Our starting design is a 66-residue minibinder that lays two helices across the helices and strand edge of its target, a YCII-related domain-containing protein from Actinomycetes.

The target sequence is: MKYFAVSYDYNPSNPIIAQARPKHREFIGALHAKGQVCGSGPFTDSKGGALIVLQFEDESVEVAQVIEIMDQDPFYTEGAVTARAFREWNPVINSF

The starting binder is: MLTEDERERLRGHLVLLRSFRANIEAEKRRLAAELGREEYERKARAFDAILARDDREYAEIERALS

A model of the two together, with the target as the first chain:
């Protein structure tokens, strides 16, 4: 199993976030239905943004492919995300 | 005709594309230091394809805002 941490920066008060959230949840829900989401949700501090932890059984998956998948996220396609970071991650202790 | 809300959204996306390019270039530099030439070139090609697509999107947005 190969894991990736994806983080978004966005202004939680941006109305585009509220407008896009239903479609974003559909997008994440589709990945989750494929078994590809460990967890996803907003940071609850004052900075805001989101953390999305993904998993893939195909260990040949690389960061570039994950970027291409997440390019379809409505939070990204609607222009609400101001920065994204993609990092491969090893959950040495794993409760997913 | 773009509304002011639409223009602000597009300006924010330009900021994202610039910062993302910087992150990808930094990752490529790290990989160049860590990998052999053949493996580096393979991974770099995948990143470069993403950046080329983003550069086209950047140009489209600049035209829309001009």

Nothing here comes from a binding experiment; every structure and every effect is a prediction.

On the binder's first helix, Arg9 rests against the target's Ile16, His13 against Tyr76, Leu16 against Tyr76, Val81 and Thr82, and Phe20 against Ile67 and Phe86. On its second helix, Phe47 and Ile50 cover the target's Val63, Ala64, Ile67 and Glu68. Salt bridges flank that patch, from binder Lys43 to target Glu62 and from binder Arg53 to target Asp71. Every swap is in the binder, and each variant is made from, and compared with, the best design so far.

We begin with histidine in place of Arg53, which is predicted to bind more weakly. Arginine pairs with the target's Asp71, whereas this variant cannot be placed reliably on the target. Histidine, shorter and mostly neutral, probably cannot sustain the salt bridge.

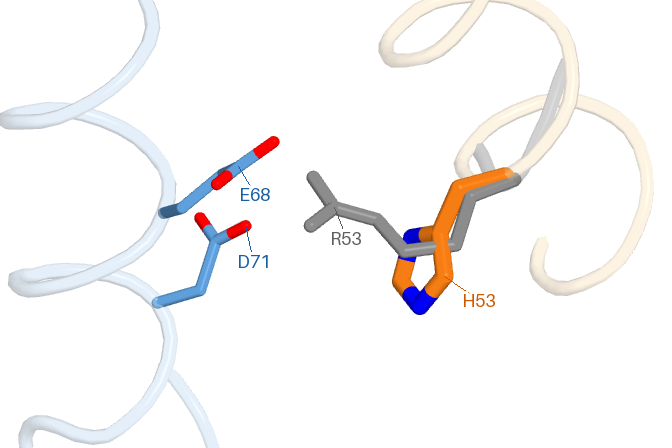
Histidine (orange, as for all new side chains) in place of Arg53 (gray), overlaid on the earlier pose near target Glu68 and Asp71 (blue). The close-ups each come from a single predicted structure, whose polar contacts are dashed; the description keeps to bonds found in a majority of the models.

With glutamine in place of Phe20, the design is predicted to bind more tightly. It trades the ring's contacts with target Ile67 and Phe86 for a hydrogen bond to Arg84. Meanwhile, binder Arg9 gains a hydrogen bond to target Gln19 and a salt bridge to Glu78, and binder His13 bonds to the backbone of Tyr76, although Leu16 leaves Thr82. The benefit may therefore be spread along the helix. We carry Gln20 forward.

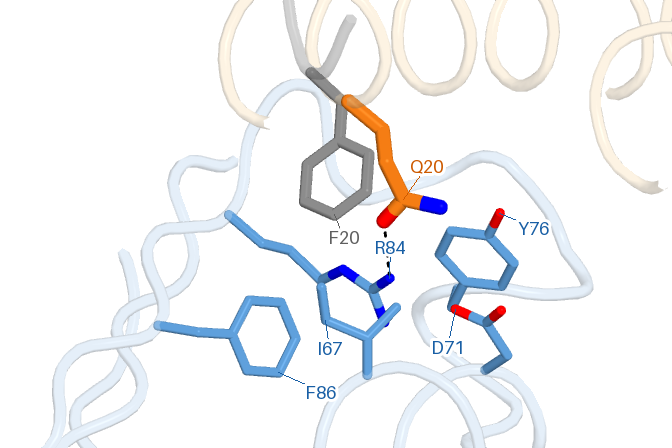
Glutamine in place of Phe20, among target Ile67, Asp71, Tyr76, Arg84 and Phe86.

Histidine in place of Arg9 is inferior by the score. It still touches the target's Ile16 but loses the bonds to Gln19 and Glu78, while binder Leu16 regains Thr82. Arginine's reach and charge appear to matter beyond simple packing.

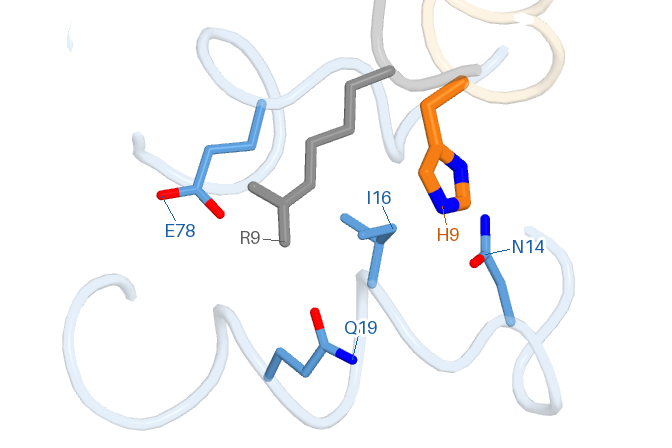
Histidine in place of Arg9, near target Ile16, Gln19 and Glu78.

Leucine in place of Phe47 leaves predicted binding about the same. The ring covers the target's Val63 and Ala64, and leucine keeps only Ala64, so an aromatic group seems dispensable here. With nothing gained, Phe47 stays.

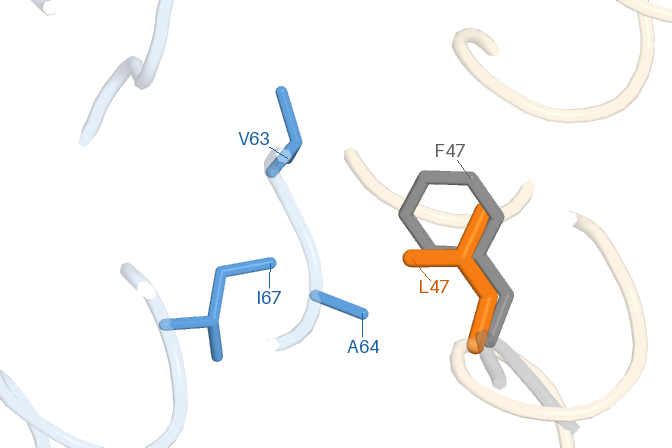
Leucine in place of Phe47, beside target Val63, Ala64 and Ile67.

Methionine in place of Phe47 is predicted to bind more weakly. Where phenylalanine sits on target Val63 and Ala64, we now have no trustworthy arrangement to inspect. Since leucine is tolerated, methionine's flexibility may be the cost, but the contacts cannot settle that.

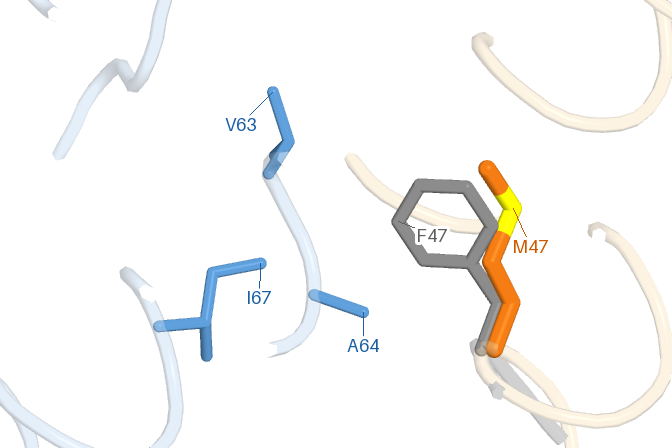
Methionine in place of Phe47, overlaid on the earlier pose by target Val63, Ala64 and Ile67.

Now take serine in place of Leu16, isoleucine in place of Gln20 and methionine in place of Arg42. Together they are inferior by the score, and the binder's position becomes uncertain. Beforehand, Leu16 lies against target Tyr76, Val81 and Ala83, Gln20 bonds to Arg84, and Arg42 grazes Glu62. Lost packing or a lost hydrogen bond could be responsible, but we cannot single out a swap.

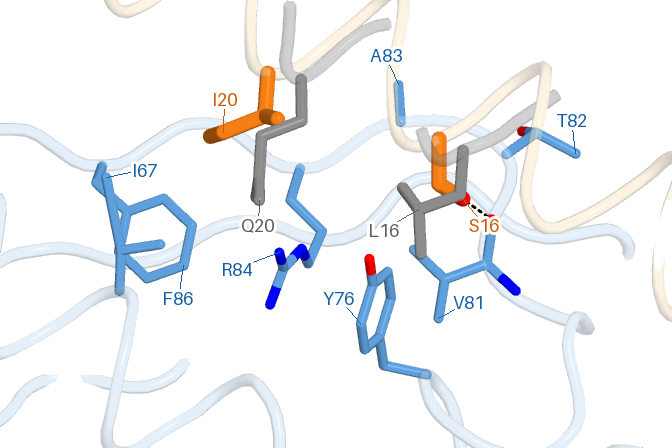
Serine in place of Leu16 and isoleucine in place of Gln20, near target Tyr76, Val81, Ala83 and Arg84.

Putting histidine in place of Lys43 gives a variant predicted to bind more weakly. Lysine forms a salt bridge with the target's Glu62, and with histidine no dependable complex emerges. As at position 53, a long, positive side chain seems to suit the acidic partner.

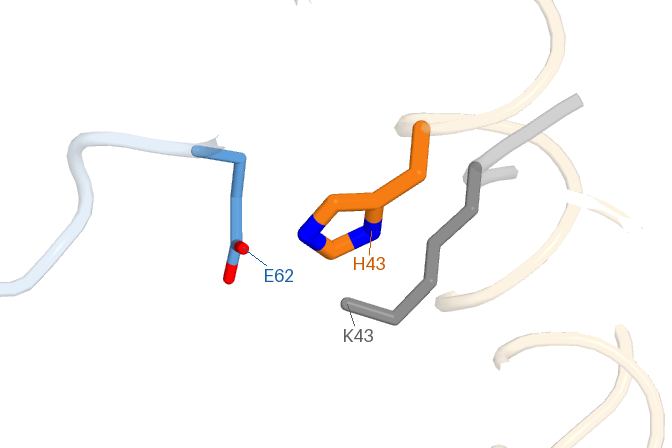
Histidine in place of Lys43, with target Glu62.

Lysine in place of Leu16 is far inferior by the score. Leucine nestles among the target's Tyr76, Val81 and Ala83, while the lysine variant has no clear docking position. A plausible reason is the cost of burying a charge against this largely nonpolar surface.

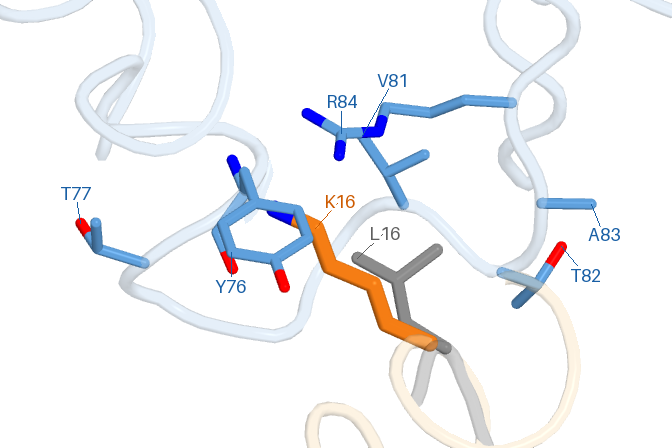
Lysine in place of Leu16, overlaid on the earlier pose near target Tyr76, Val81 and Ala83.

With phenylalanine in place of Asn23, the design is predicted to bind far more tightly. Asparagine makes a hydrogen bond to the backbone of target Arg84; the ring instead settles against Ile67, Ala85 and Phe86. Notice that Ile67 and Phe86 are the residues Phe20 covers in the starting binder. The gain likely comes from burying this greasy patch while keeping glutamine at position 20. Phe23 joins the best design so far.

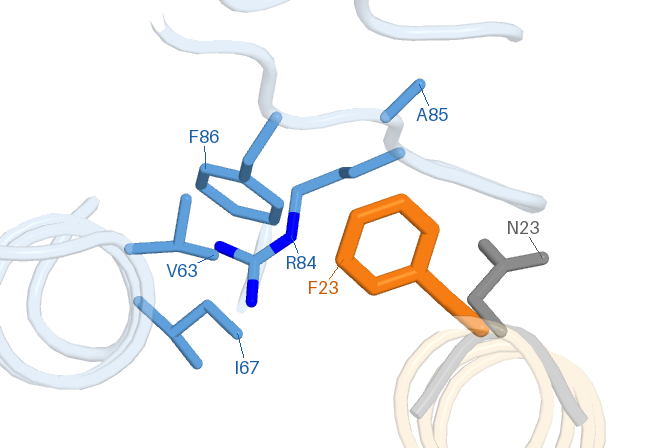
Phenylalanine in place of Asn23, with target Ile67, Arg84, Ala85 and Phe86.

The next variant has tyrosine in place of His13, arginine in place of Glu27 and aspartate in place of Arg53, and it is far inferior by the score. Its placement is unreliable, so we reason from the old contacts. His13 touches target Tyr76 and bonds to its backbone, Glu27 has no steady partner, and Arg53 pairs with target Asp71. Aspartate could repel Asp71, though the swaps' effects cannot be separated.

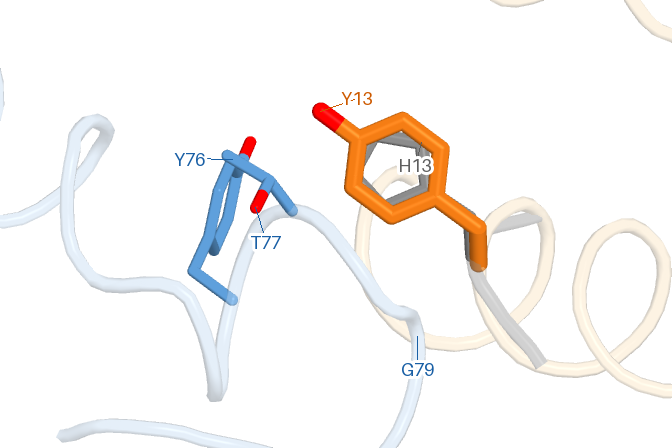
Tyrosine in place of His13, overlaid on the earlier pose near target Tyr76, Thr77 and Gly79.

Glutamate in place of Phe23 is predicted to bind far more weakly. The ring's packing against target Ile67, Ala85 and Phe86 gives way to a glancing contact with Arg84, and binder Ile24 loses Ile67 too. This supports the idea that the patch needs hydrophobic cover.

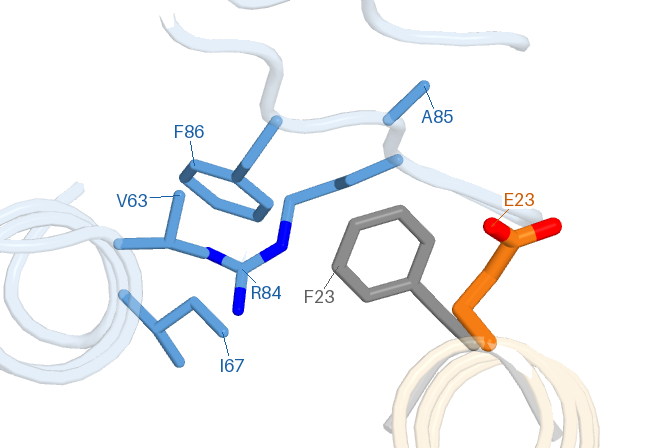
Glutamate in place of Phe23, with target Ile67, Arg84, Ala85 and Phe86.

Leucine in place of Val15 comes out about level by the score. Valine touches the target's Thr82, leucine finds no lasting contact, and binder Leu16 slips off Ala83. Those contacts apparently contribute little, and we keep Val15.

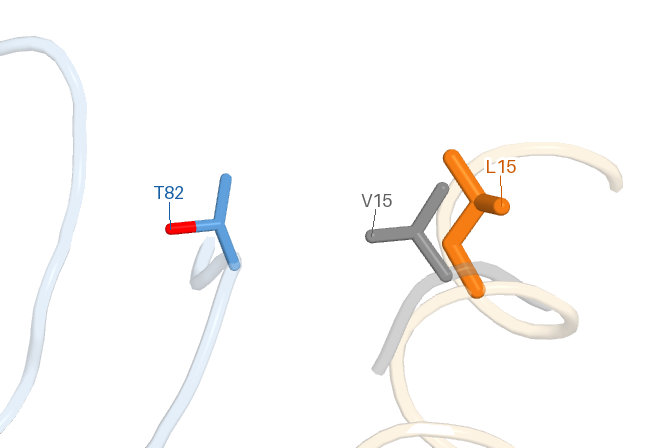
Leucine in place of Val15, beside target Thr82.

Leucine in place of Ile50 is predicted to bind far more weakly. It retains target Ala64 and Ile67 but loses Glu68. Elsewhere, binder Phe47 picks up Glu62, while Arg9 loses its hold on target Ile16, Gln19 and Glu78. Perhaps, in this setting, the altered branching shifts how the whole binder sits.

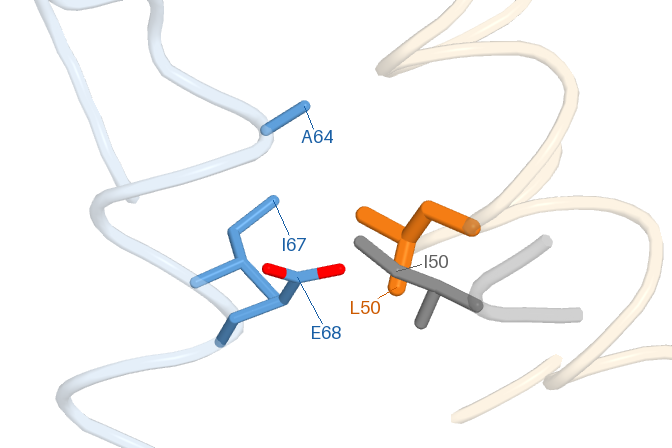
Leucine in place of Ile50, against target Ala64, Ile67 and Glu68.

Combining lysine in place of Gly12, glutamate in place of Phe47 and glycine in place of Arg53 gives a variant far inferior by the score. Gly12 only brushes target Gly79 and Val81, but Phe47 covers Val63 and Ala64, and Arg53 pairs with Asp71. The new complex is too uncertain to read. Charging a nonpolar contact and removing a salt bridge could both hurt.

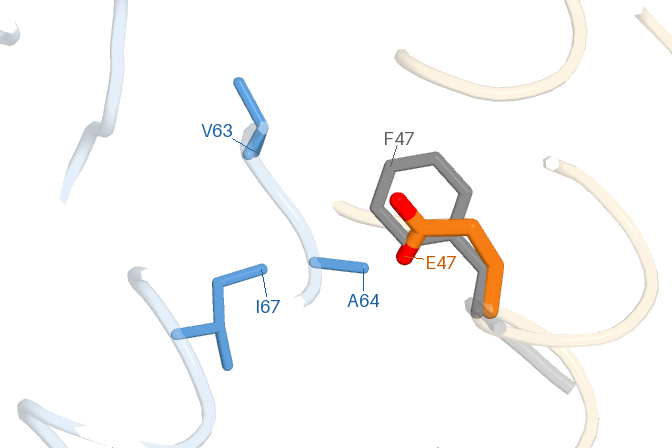
Glutamate in place of Phe47, overlaid on the earlier pose by target Val63, Ala64 and Ile67.

Now take glycine in place of Leu16, tryptophan in place of Phe23 and leucine in place of Ile50. This variant is predicted to bind more tightly. Tryptophan keeps target Ile67, Ala85 and Phe86 and extends to Val63. Glycine gives up leucine's packing and merely skims target Tyr76, Val81 and Thr82, while Leu50 here holds all of isoleucine's partners, including Glu68. Binder His13 gains contact with Thr77, Ser19 bonds to the backbone of Thr82, and Lys43 loses packing against Glu62 but keeps its salt bridge.

The larger ring and the room left by glycine may let the helices reseat, but no swap can claim the credit. Leu50 alone is far inferior, so its effect seems to depend on its company. We carry all three forward.

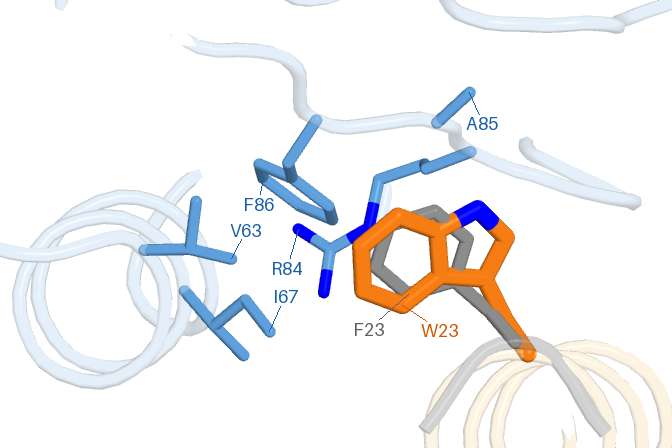
Tryptophan in place of Phe23, with target Val63, Ile67, Ala85 and Phe86.

Threonine in place of Ser19 makes little difference to predicted binding. Both residues bond to the backbone of target Thr82 and touch Ala83. Threonine adds packing against Thr82 without evident benefit, so Ser19 stays.

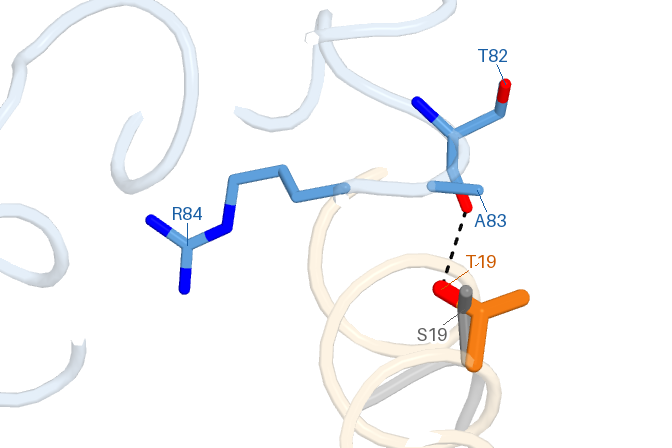
Threonine in place of Ser19, along target Thr82, Ala83 and Arg84.

Phenylalanine in place of Ser19 is roughly equal by the score. The ring lies on target Thr82 and Ala83 without serine's hydrogen bond, while binder Val15 leaves Thr82 and Ile24 leaves Ile67. New packing may offset those losses. Again we keep serine.

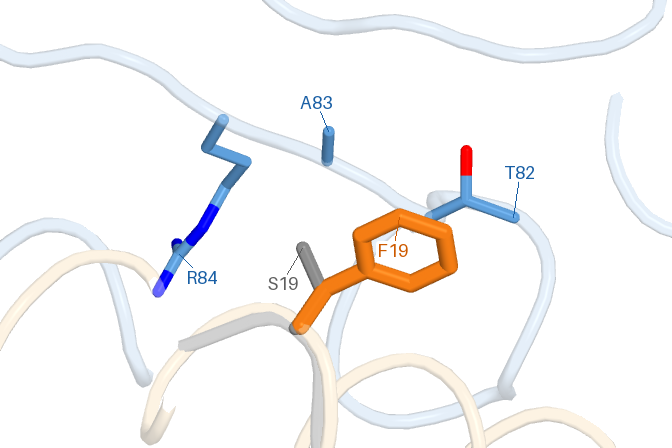
Phenylalanine in place of Ser19, along target Thr82, Ala83 and Arg84.

The best design overall carries Gly16, Gln20, Trp23 and Leu50. Its interface is modelled with confidence, and it is predicted to bind far more tightly than the start.

Its sequence is: MLTEDERERLRGHLVGLRSQRAWIEAEKRRLAAELGREEYERKARAFDALLARDDREYAEIERALS

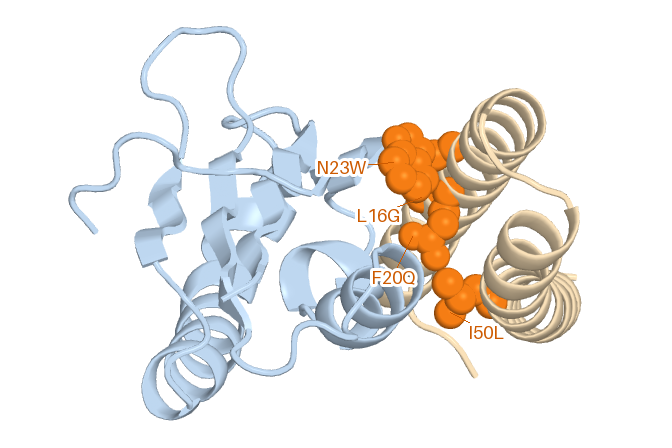
The whole final complex, with the target pale blue, the binder pale orange and side chains that differ from the start as orange spheres.

So what does this target want? The predictions favor a large aromatic residue at binder position 23, over the target's Ile67, Ala85 and Phe86. Beside it they favor glutamine at 20, which in the final model bonds to target Asp71 and Arg84. The second helix supplies further hydrophobic cover, with phenylalanine or leucine at 47 and isoleucine at 50, or leucine there when accompanied by Gly16 and Trp23.

Around that core, they favor long, positive side chains at binder positions 9, 43 and 53, facing the target's Glu78, Glu62 and Asp71 respectively. Binder His13 stays against target Tyr76, though it is never varied alone, and positions 15 and 19 tolerate the swaps tried. They argue against histidine at those salt bridges, methionine at 47, and especially lysine at 16 or glutamate at 23, where a charge would meet nonpolar surface.